This site on a bacterial VOC domain-containing protein poses a mixed chemical problem. Its strands carry histidines and charged side chains right beside aromatic and aliphatic ones, and the surrounding loops add more arginines and hydrophobic residues. A binder has to cover nonpolar surface without leaving buried polar groups short of partners.

Target sequence: MQLDHITIRTSNLPKARAFFLEVFPDLKERPRPKAIERVPGHWLYAGEEPIVHLISSFGGRLDQGGEAWDHIGFRLDDYAGFRDRLERLQIPYAPMDIPELDERRLFFRTPGGPLIEAVFRETHNKEEM

Starting nanobody (VHH): EVQLVESGGGLVQAGESLRLSCAASGSVILITNFGWYRQPPGKQREGVAAINSNGKIAYAESVKGRFAISKANAKNTVYLQMNSLRPEDTAVYYCKVEFAYLGYWGQGTQVTVSS

Structure prediction before any mutation:
């Protein structure tokens, strides 16, 4: 299990983007998958990994108080096993797949409400060799 | 996927009230923000009110003090109480939800305020 990414929801997307790129010069922006383009945002890469995700709150026209953590993503293996565990524990979850990246994702909440994303990549072919 | 069903629109006279509803179903665990937008005749769609999963609320200045957004968490339903309606509030009103990397719009409901 690895930390995959953090996501920040902001009412000022251009300012947040500029801040991260200026403070962390090793971060580079690359295009986001088309599956998530409907909400304005940016993915910021450290090397090949998009470790910082920025998303806009309601297109930035309504002020909901600046910036907040939206969710944290963890990279895991065994999608079916993880899903079955959530079901056994009676934890509600929702799948969201990103075919462009060959990724399957599960969203669920802690008892206190914070959103968690479990990310499962199509790397099993290398492990099955 | 999330499905949204708006209701409560109609024709009213200036000074009257309406209450809009938006019921969400499907992958509702993902929803972070609920919002109301409107599109006046011949104009661009604009934000009206929003409420997030922590209960934080925002309003457009043009409706502040007249409109109230609320959420019934057990029903995944948001409401827009519209009081002291004016002819300039005439628009198609849309529910929008945002979650993670995605957003979904409802079909819209017409609100017409006659002078």
């Amino acid at each position: 299990m690895q930390l995959d990414h953090i996501t920040i929801r902001t009412s000022n997307l251009p300012k947040a983007r500029a801040f991260f790129l200026e403070v962390f010069p090793d971060l580079k922006e690359r295009p986001r998958p088309k599956a998530i383009e409907r909400v304005p945002g940016h993915w910021l890469y450290a090397g090949e990994e998009p470790i910082v995700h920025l998303i806009s709150s309601f297109g930035g026209r309504l002020d909901q108080g600046g910036e907040a953590w939206d969710h944290i993503g963890f990279r895991l293996d065994d999608y079916a096993g993880f899903r079955d565990r959530l079901e056994r524990l009676q934890i509600p979850y929702a799948p969201m797949d990103i075919p462009e990246l060959d990724e399957r994702r599960l969203f669920f909440r802690t008892p206190g409400g914070p959103l968690i994303e479990a990310v499962f990549r199509e790397t099993h072919n290398k492990e099955e060799m | 996927e999330v499905q949204l069903v708006e209701s409560g629109g109609g024709l009213v006279q200036a000074g009257e009230s309406l209450r809009l509803s938006c019921a969400a179903s499907g992958s509702v665990i993902l929803i972070t923000n609920f919002g109301w937008y409107r599109q006046p005749p011949g104009k661009q769609r604009e934000g009206v009110a929003a409420i997030n999963s922590n209960g934080k609320i925002a309003y457009a200045e043009s409706v502040k003090g007249r409109f109230a957004i609320s959420k019934a968490n057990a029903k995944n339903t948001v409401y827009l109480q519209m009081n002291s309606l004016r002819p300039e509030d005439t628009a198609v009103y849309y529910c929008k939800v945002e979650f993670a990397y995605l957003g979904y719009w409802g079909q819209g409901t017409q609100v017409t305020v006659s002078s």

All structures and binding outcomes here come from computational prediction, and none has been measured. Numbering runs sequentially along each chain, not by an antibody scheme. Mutations are always in the binder, and each design is compared with the baseline, meaning the best design so far.

## Design 1: E98A + A100R

E98A + A100R is predicted to weaken binding. The pair makes CDR3 more positive by removing an acid and adding an arginine. Neither this design nor the starting nanobody docks reliably, so contacts cannot explain the difference.

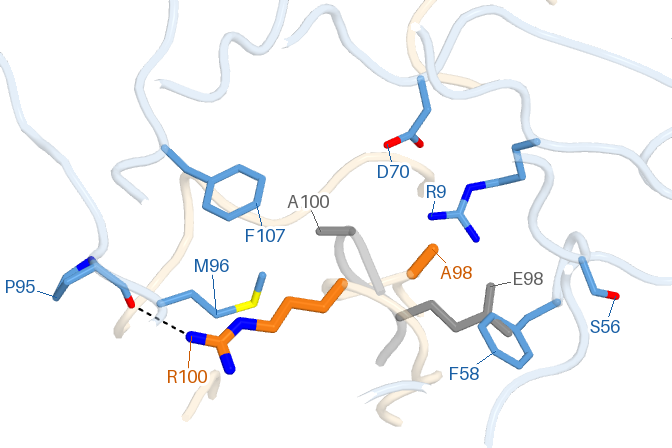
E98A + A100R near target R9, F58 and D70, with old side chains in gray, new ones in orange and target residues in blue. Dashes in these pictures mark polar contacts in a single prediction; the text follows the consensus of the predictions, so the two can differ.

## Design 2: N33R + Y101K

Predicted affinity is also lower with N33R + Y101K, which adds positive charge to CDR1 and CDR3. There is still no dependable binding mode to interpret, and the starting sequence remains the baseline.

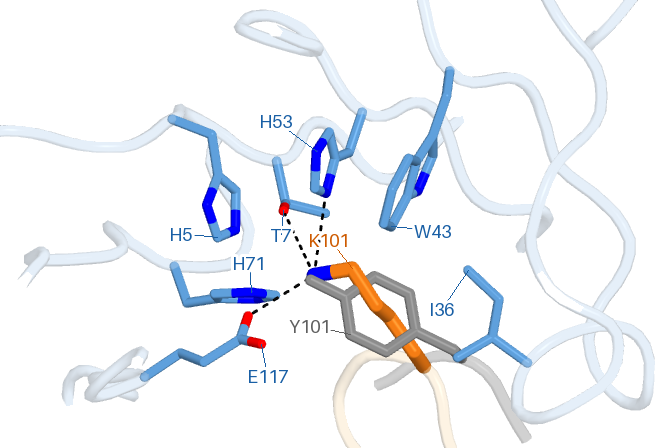
Y101K with target W43, H53, H71 and E117.

## Design 3: F34A + A100G + Y101E

With F34A + A100G + Y101E, predicted binding is improved, and a defined pose appears. In CDR3, E101 hydrogen bonds to target W43 and H53 and lies against I36, H53 and I55. Those ring NH groups plausibly suit a carboxylate well enough to offset the nearby negative charge of target E117.

The binder's G100 backbone hydrogen bonds to target R9, while A34 in CDR1 only grazes target F58. The three mutations share the credit and are all carried forward.

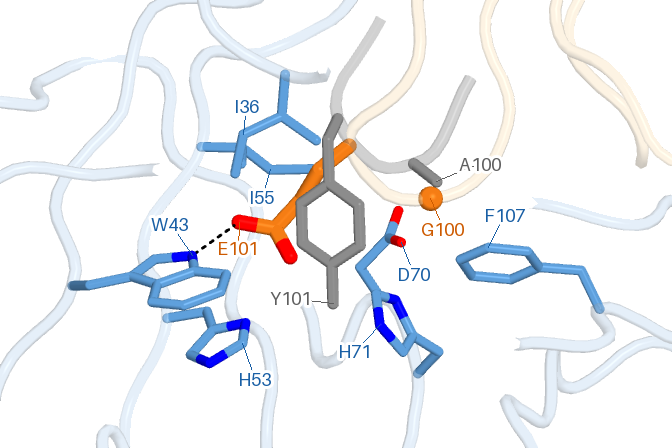
A100G + Y101E with target I36, W43, H53 and I55.

## Design 4: V28L + F99I

V28L + F99I is predicted to strengthen binding and joins the baseline. The contacts do not explain why. Binder F99 rested on target A94 and F107, whereas I99 only brushes A94, and position 28 in CDR1 loses its faint contact with that same alanine.

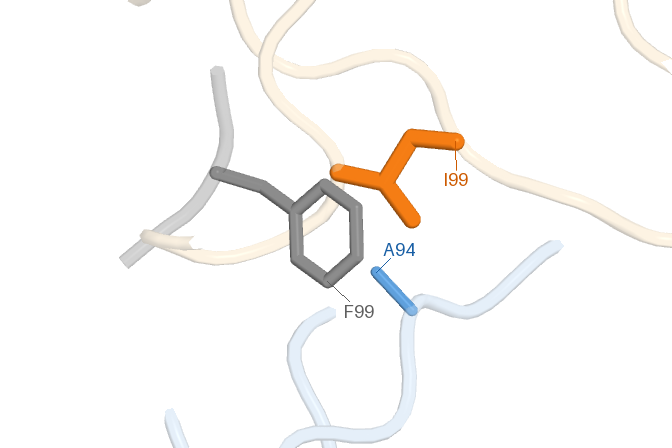
F99I beside target A94, with the old binder superimposed on the new pose.

## Design 5: I99A + G100V

Predicted affinity is far lower with I99A + G100V. Binder I99 and G100 made only light contact with target A94 and F107, respectively, yet the mutant no longer has a reliable pose. The loop may need glycine's backbone freedom, isoleucine's bulk or both.

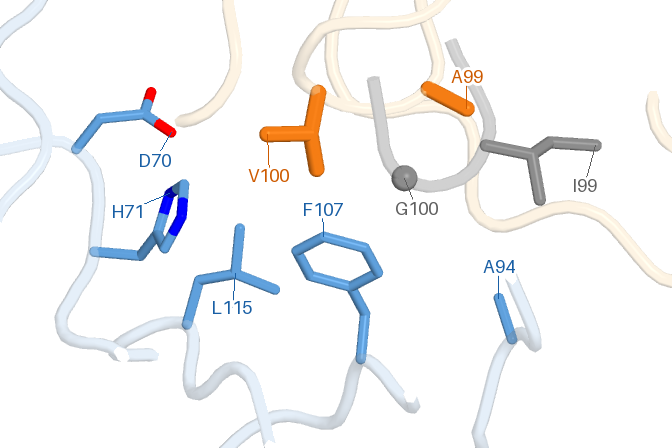
I99A + G100V with target A94, F107 and L115.

## Design 6: N52Y + L102Q

N52Y + L102Q is expected to be a much weaker binder. In CDR2, Y52 meets target F58 more fully than asparagine did, and binder L30 gains contact with target F107. However, Q102 gives up leucine's packing against target M96 and just skims A35. Losing that hydrophobic contact may outweigh the gains, though the tyrosine could also be costly.

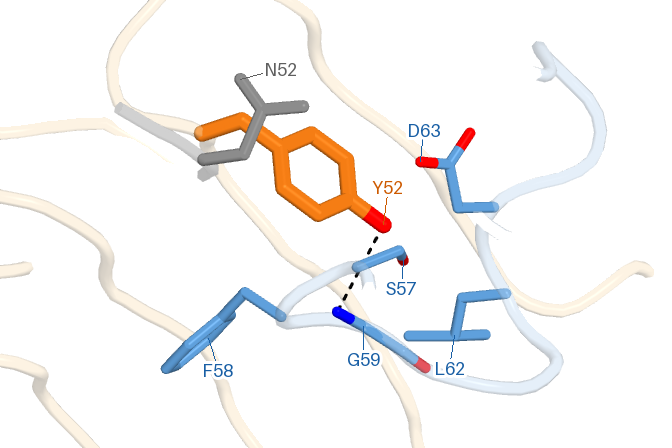
N52Y with target F58, L62 and D63.

## Design 7: I31L + L102F

Predicted affinity is higher with I31L + L102F, and both mutations are kept. Binder I31 had no consistent partner, but L31 sits against target Y93, A94 and R109 and makes a backbone hydrogen bond to R109. F102 extends leucine's contact with target M96 to include I36, I98 and F107, as a broad ring can in a hydrophobic pocket. Binder Y104 also settles onto target M96. Either mutation, or both, could account for the gain.

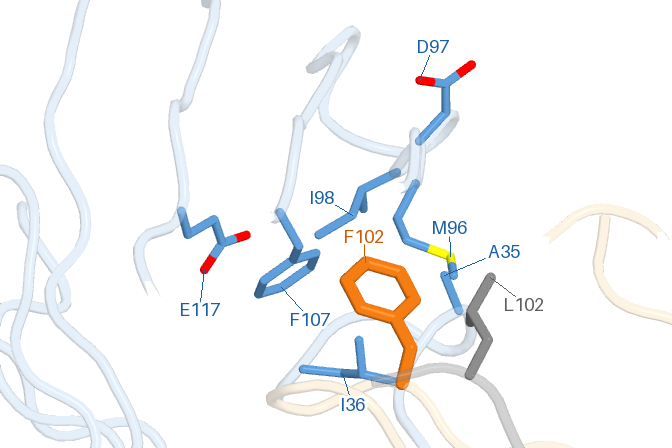
L102F among target I36, M96, I98 and F107.

## Design 8: S53I + F102Y + G103V

S53I + F102Y + G103V leaves predicted binding essentially unchanged, so the baseline stays. I53 hydrogen bonds to target R109, as serine did, using its backbone, and adds packing against R109 and L115. V103 covers target R38 and V39, which glycine hardly reached, but Y102 loses target I98.

CDR1 contacts also rearrange, with a backbone hydrogen bond to target R109 passing from binder L31 to L30. Gains and losses may simply cancel.

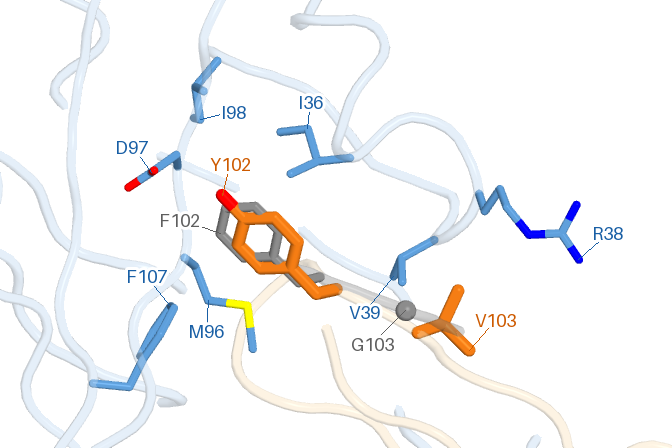
F102Y + G103V with target R38, V39, M96 and I98.

## Design 9: N33H + E98R

Predicted affinity is about the same with N33H + E98R, and neither is kept. H33 leans on target F58 as asparagine did. R98 gives up glutamate's salt bridge to target R9, but still contacts V39 and F58 and now hydrogen bonds to target S56. Binder G100 also loses its bond to R9. The salt bridge therefore looks replaceable, at least when other polar contacts form.

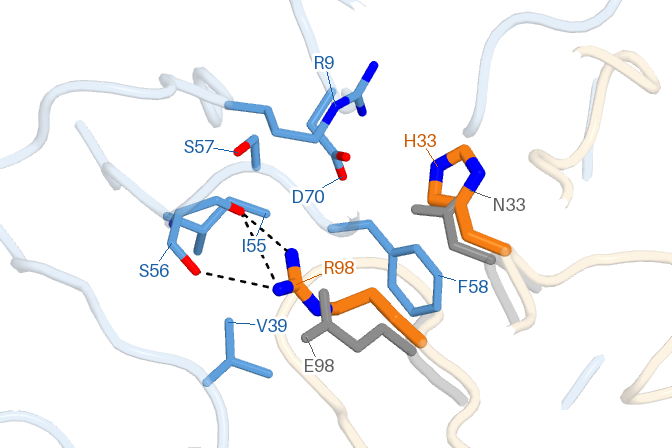
N33H + E98R with target R9, V39, S56 and F58.

## Design 10: L31F + E101I

L31F + E101I is predicted to weaken binding sharply, and the pose shifts. I101 finds hydrophobic partners, including target I36, V39 and M96, but cannot hydrogen bond to W43 or H53. F31 retains the backbone bond to target R109 without leucine's packing, and binder S53 loses its own bond to R109. Extra nonpolar contact apparently does not make up for these losses.

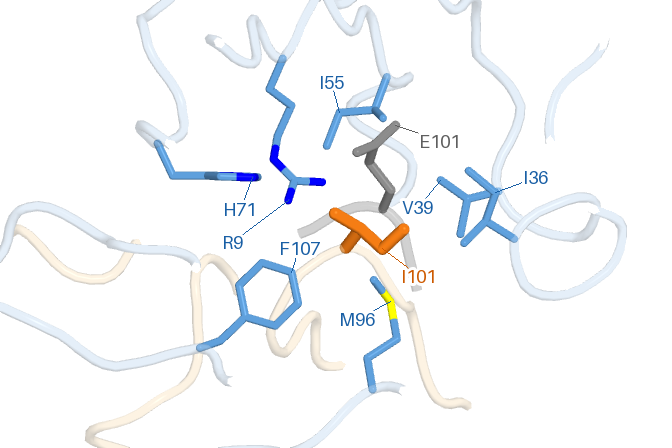
E101I with target I36, V39, I55, M96 and F107.

## Design 11: E98D + Y104N

E98D + Y104N makes little difference to predicted binding and is not carried forward. The shorter D98 preserves the salt bridge to target R9 and the contact with F58, but loses V39. N104 trades tyrosine's packing against target M96 for a hydrogen bond to target R38, which also pairs with binder E1. These polar contacts may compensate for the lost packing.

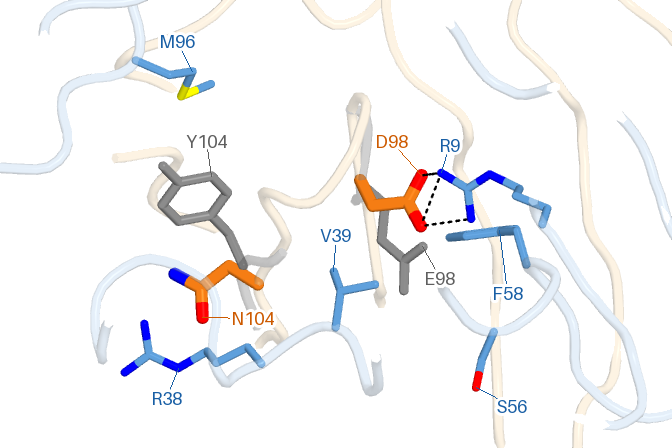
E98D + Y104N with target R9, R38, F58 and M96.

## Design 12: L31T + G103N

Predicted binding is greatly reduced by L31T + G103N. The smaller, polar T31 loses target Y93 and A94 and scarcely reaches R109. Hydrogen bonds from binder S53 to target R109 and from binder Y37 to target G59 also disappear, although N103 gains contact with target V39. Losing the leucine is a plausible cause, but it is not tested alone.

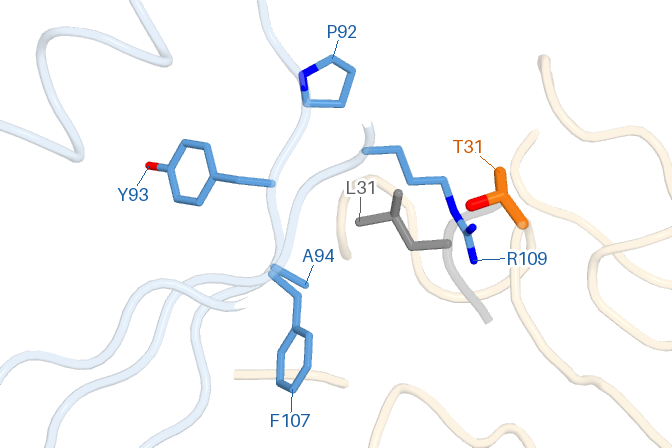
L31T with target Y93, A94 and R109.

## Design 13: N33E + E98V + F102I

N33E + E98V + F102I is expected to bind far more weakly. E33 adds hydrogen bonds to target S57 and the F58 backbone, but V98 loses target R9 and F58, and I102 keeps only target M96 from the pocket that phenylalanine filled. The pose moves, and binder L30 replaces L31 against target Y93 and A94. Underfilling the pocket may contribute, though too much changes to single it out.

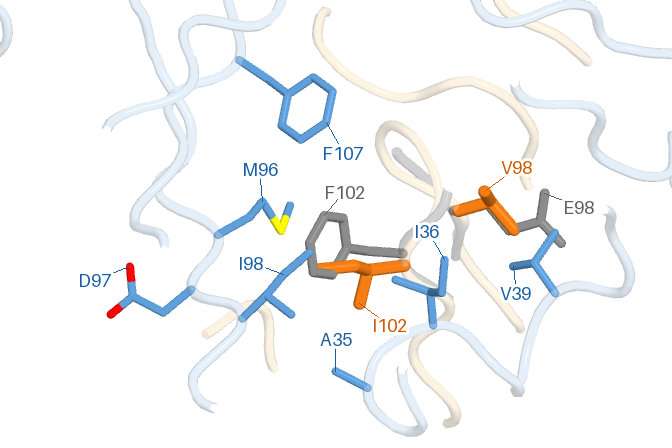
E98V + F102I with target I36, V39, M96, I98 and F107.

## Design 14: T32G + N54G

T32G + N54G is expected to be a stronger binder and becomes the baseline. Neither position has a persistent target contact before or after, and binder L28 loses its contact with target P92, so the interface offers no explanation. Glycine might let CDR1 and CDR2 turn with less strain, but that is conjecture.

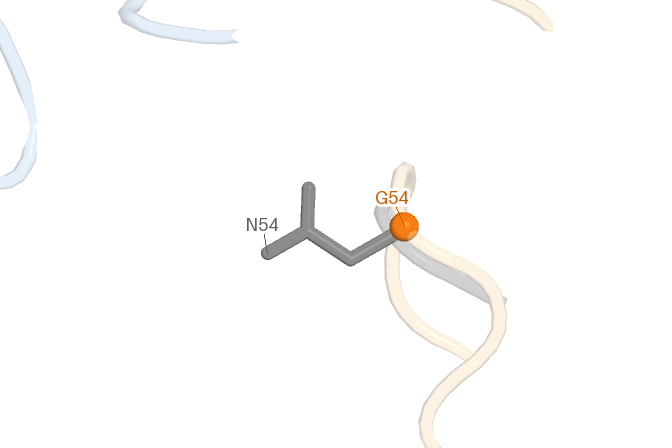
N54G, with no target residue close enough to be drawn.

## Design 15: A58T + E101M

Predicted affinity drops steeply with A58T + E101M. Binder position 58 stays marginal, grazing target L62 and no longer Q64. M101 retains only target I36 and loses the hydrogen bonds to W43 and H53. That loss seems the likelier cause, even though methionine removes the like-charge pairing with target E117.

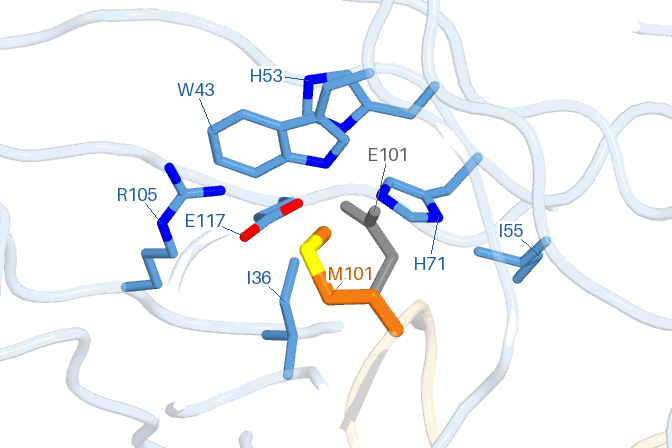
E101M with target I36, W43, H53 and E117.

## Design 16: A34L + E101M + F102W

A34L + E101M + F102W is predicted to weaken binding greatly. L34 only brushes target F58, as alanine did, and W102 has the same partners as phenylalanine. This time M101 fits against target R32, I36, W43, H53 and I55, still without hydrogen bonds. Filling this space appears to be insufficient, although the added bulk at binder positions 34 and 102 may also hurt.

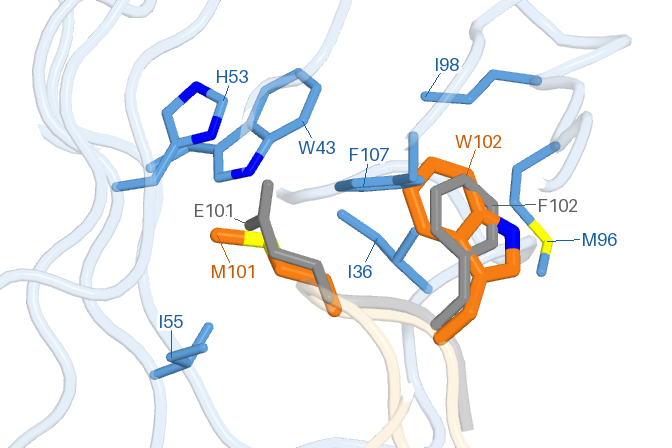
E101M + F102W with target W43, H53, M96 and F107.

## What the predictions favor

Design 14 is the best overall, carrying V28L + I31L + T32G + F34A + N54G + F99I + A100G + Y101E + L102F. Its predicted binding is far stronger than that of the starting nanobody, with moderate confidence in the modelled interface.

Final sequence: EVQLVESGGGLVQAGESLRLSCAASGSLILLGNAGWYRQPPGKQREGVAAINSGGKIAYAESVKGRFAISKANAKNTVYLQMNSLRPEDTAVYYCKVEIGEFGYWGQGTQVTVSS

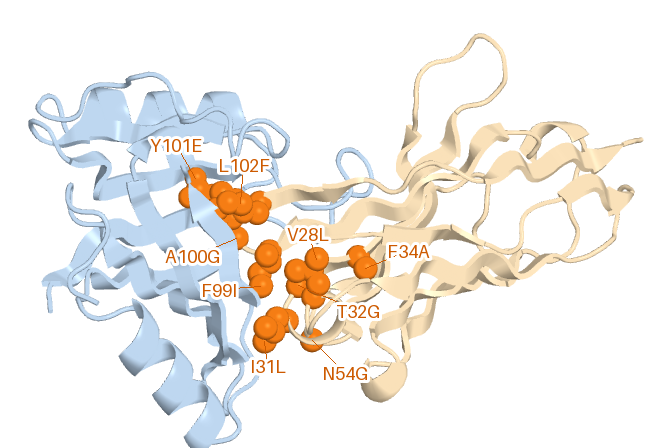
The whole final complex, with the target in pale blue, the binder in pale orange and side chains that differ from the start as orange spheres.

The predictions favor a CDR3 that places a polar anchor beside a hydrophobic one: glutamate at 101 to hydrogen bond with target W43 and H53, and an aromatic ring at 102 against target I36, M96, I98 and F107. Phenylalanine fits there, and tyrosine appears tolerated. Just before them, binder I99 covers target F107 and L115 in the final model, and the G100 backbone bonds to target R9.

Around that core, the models favor leucine at binder position 31 against target Y93, A94 and R109, with a further hydrogen bond to R109 from position 53. Binder N33, A50, K96 and E98 surround target F58, and framework Y37 bonds to the backbone of target G59. Glycines at 32 and 54 are favored as a pair, while 98 and 104 seem to accept alternatives that make polar contacts.

Since the mutations come in groups, the warnings are inferences. The predictions argue against a nonpolar residue at 101, a polar or aromatic replacement for L31, glutamine or isoleucine at 102, and replacing I99 and G100 together.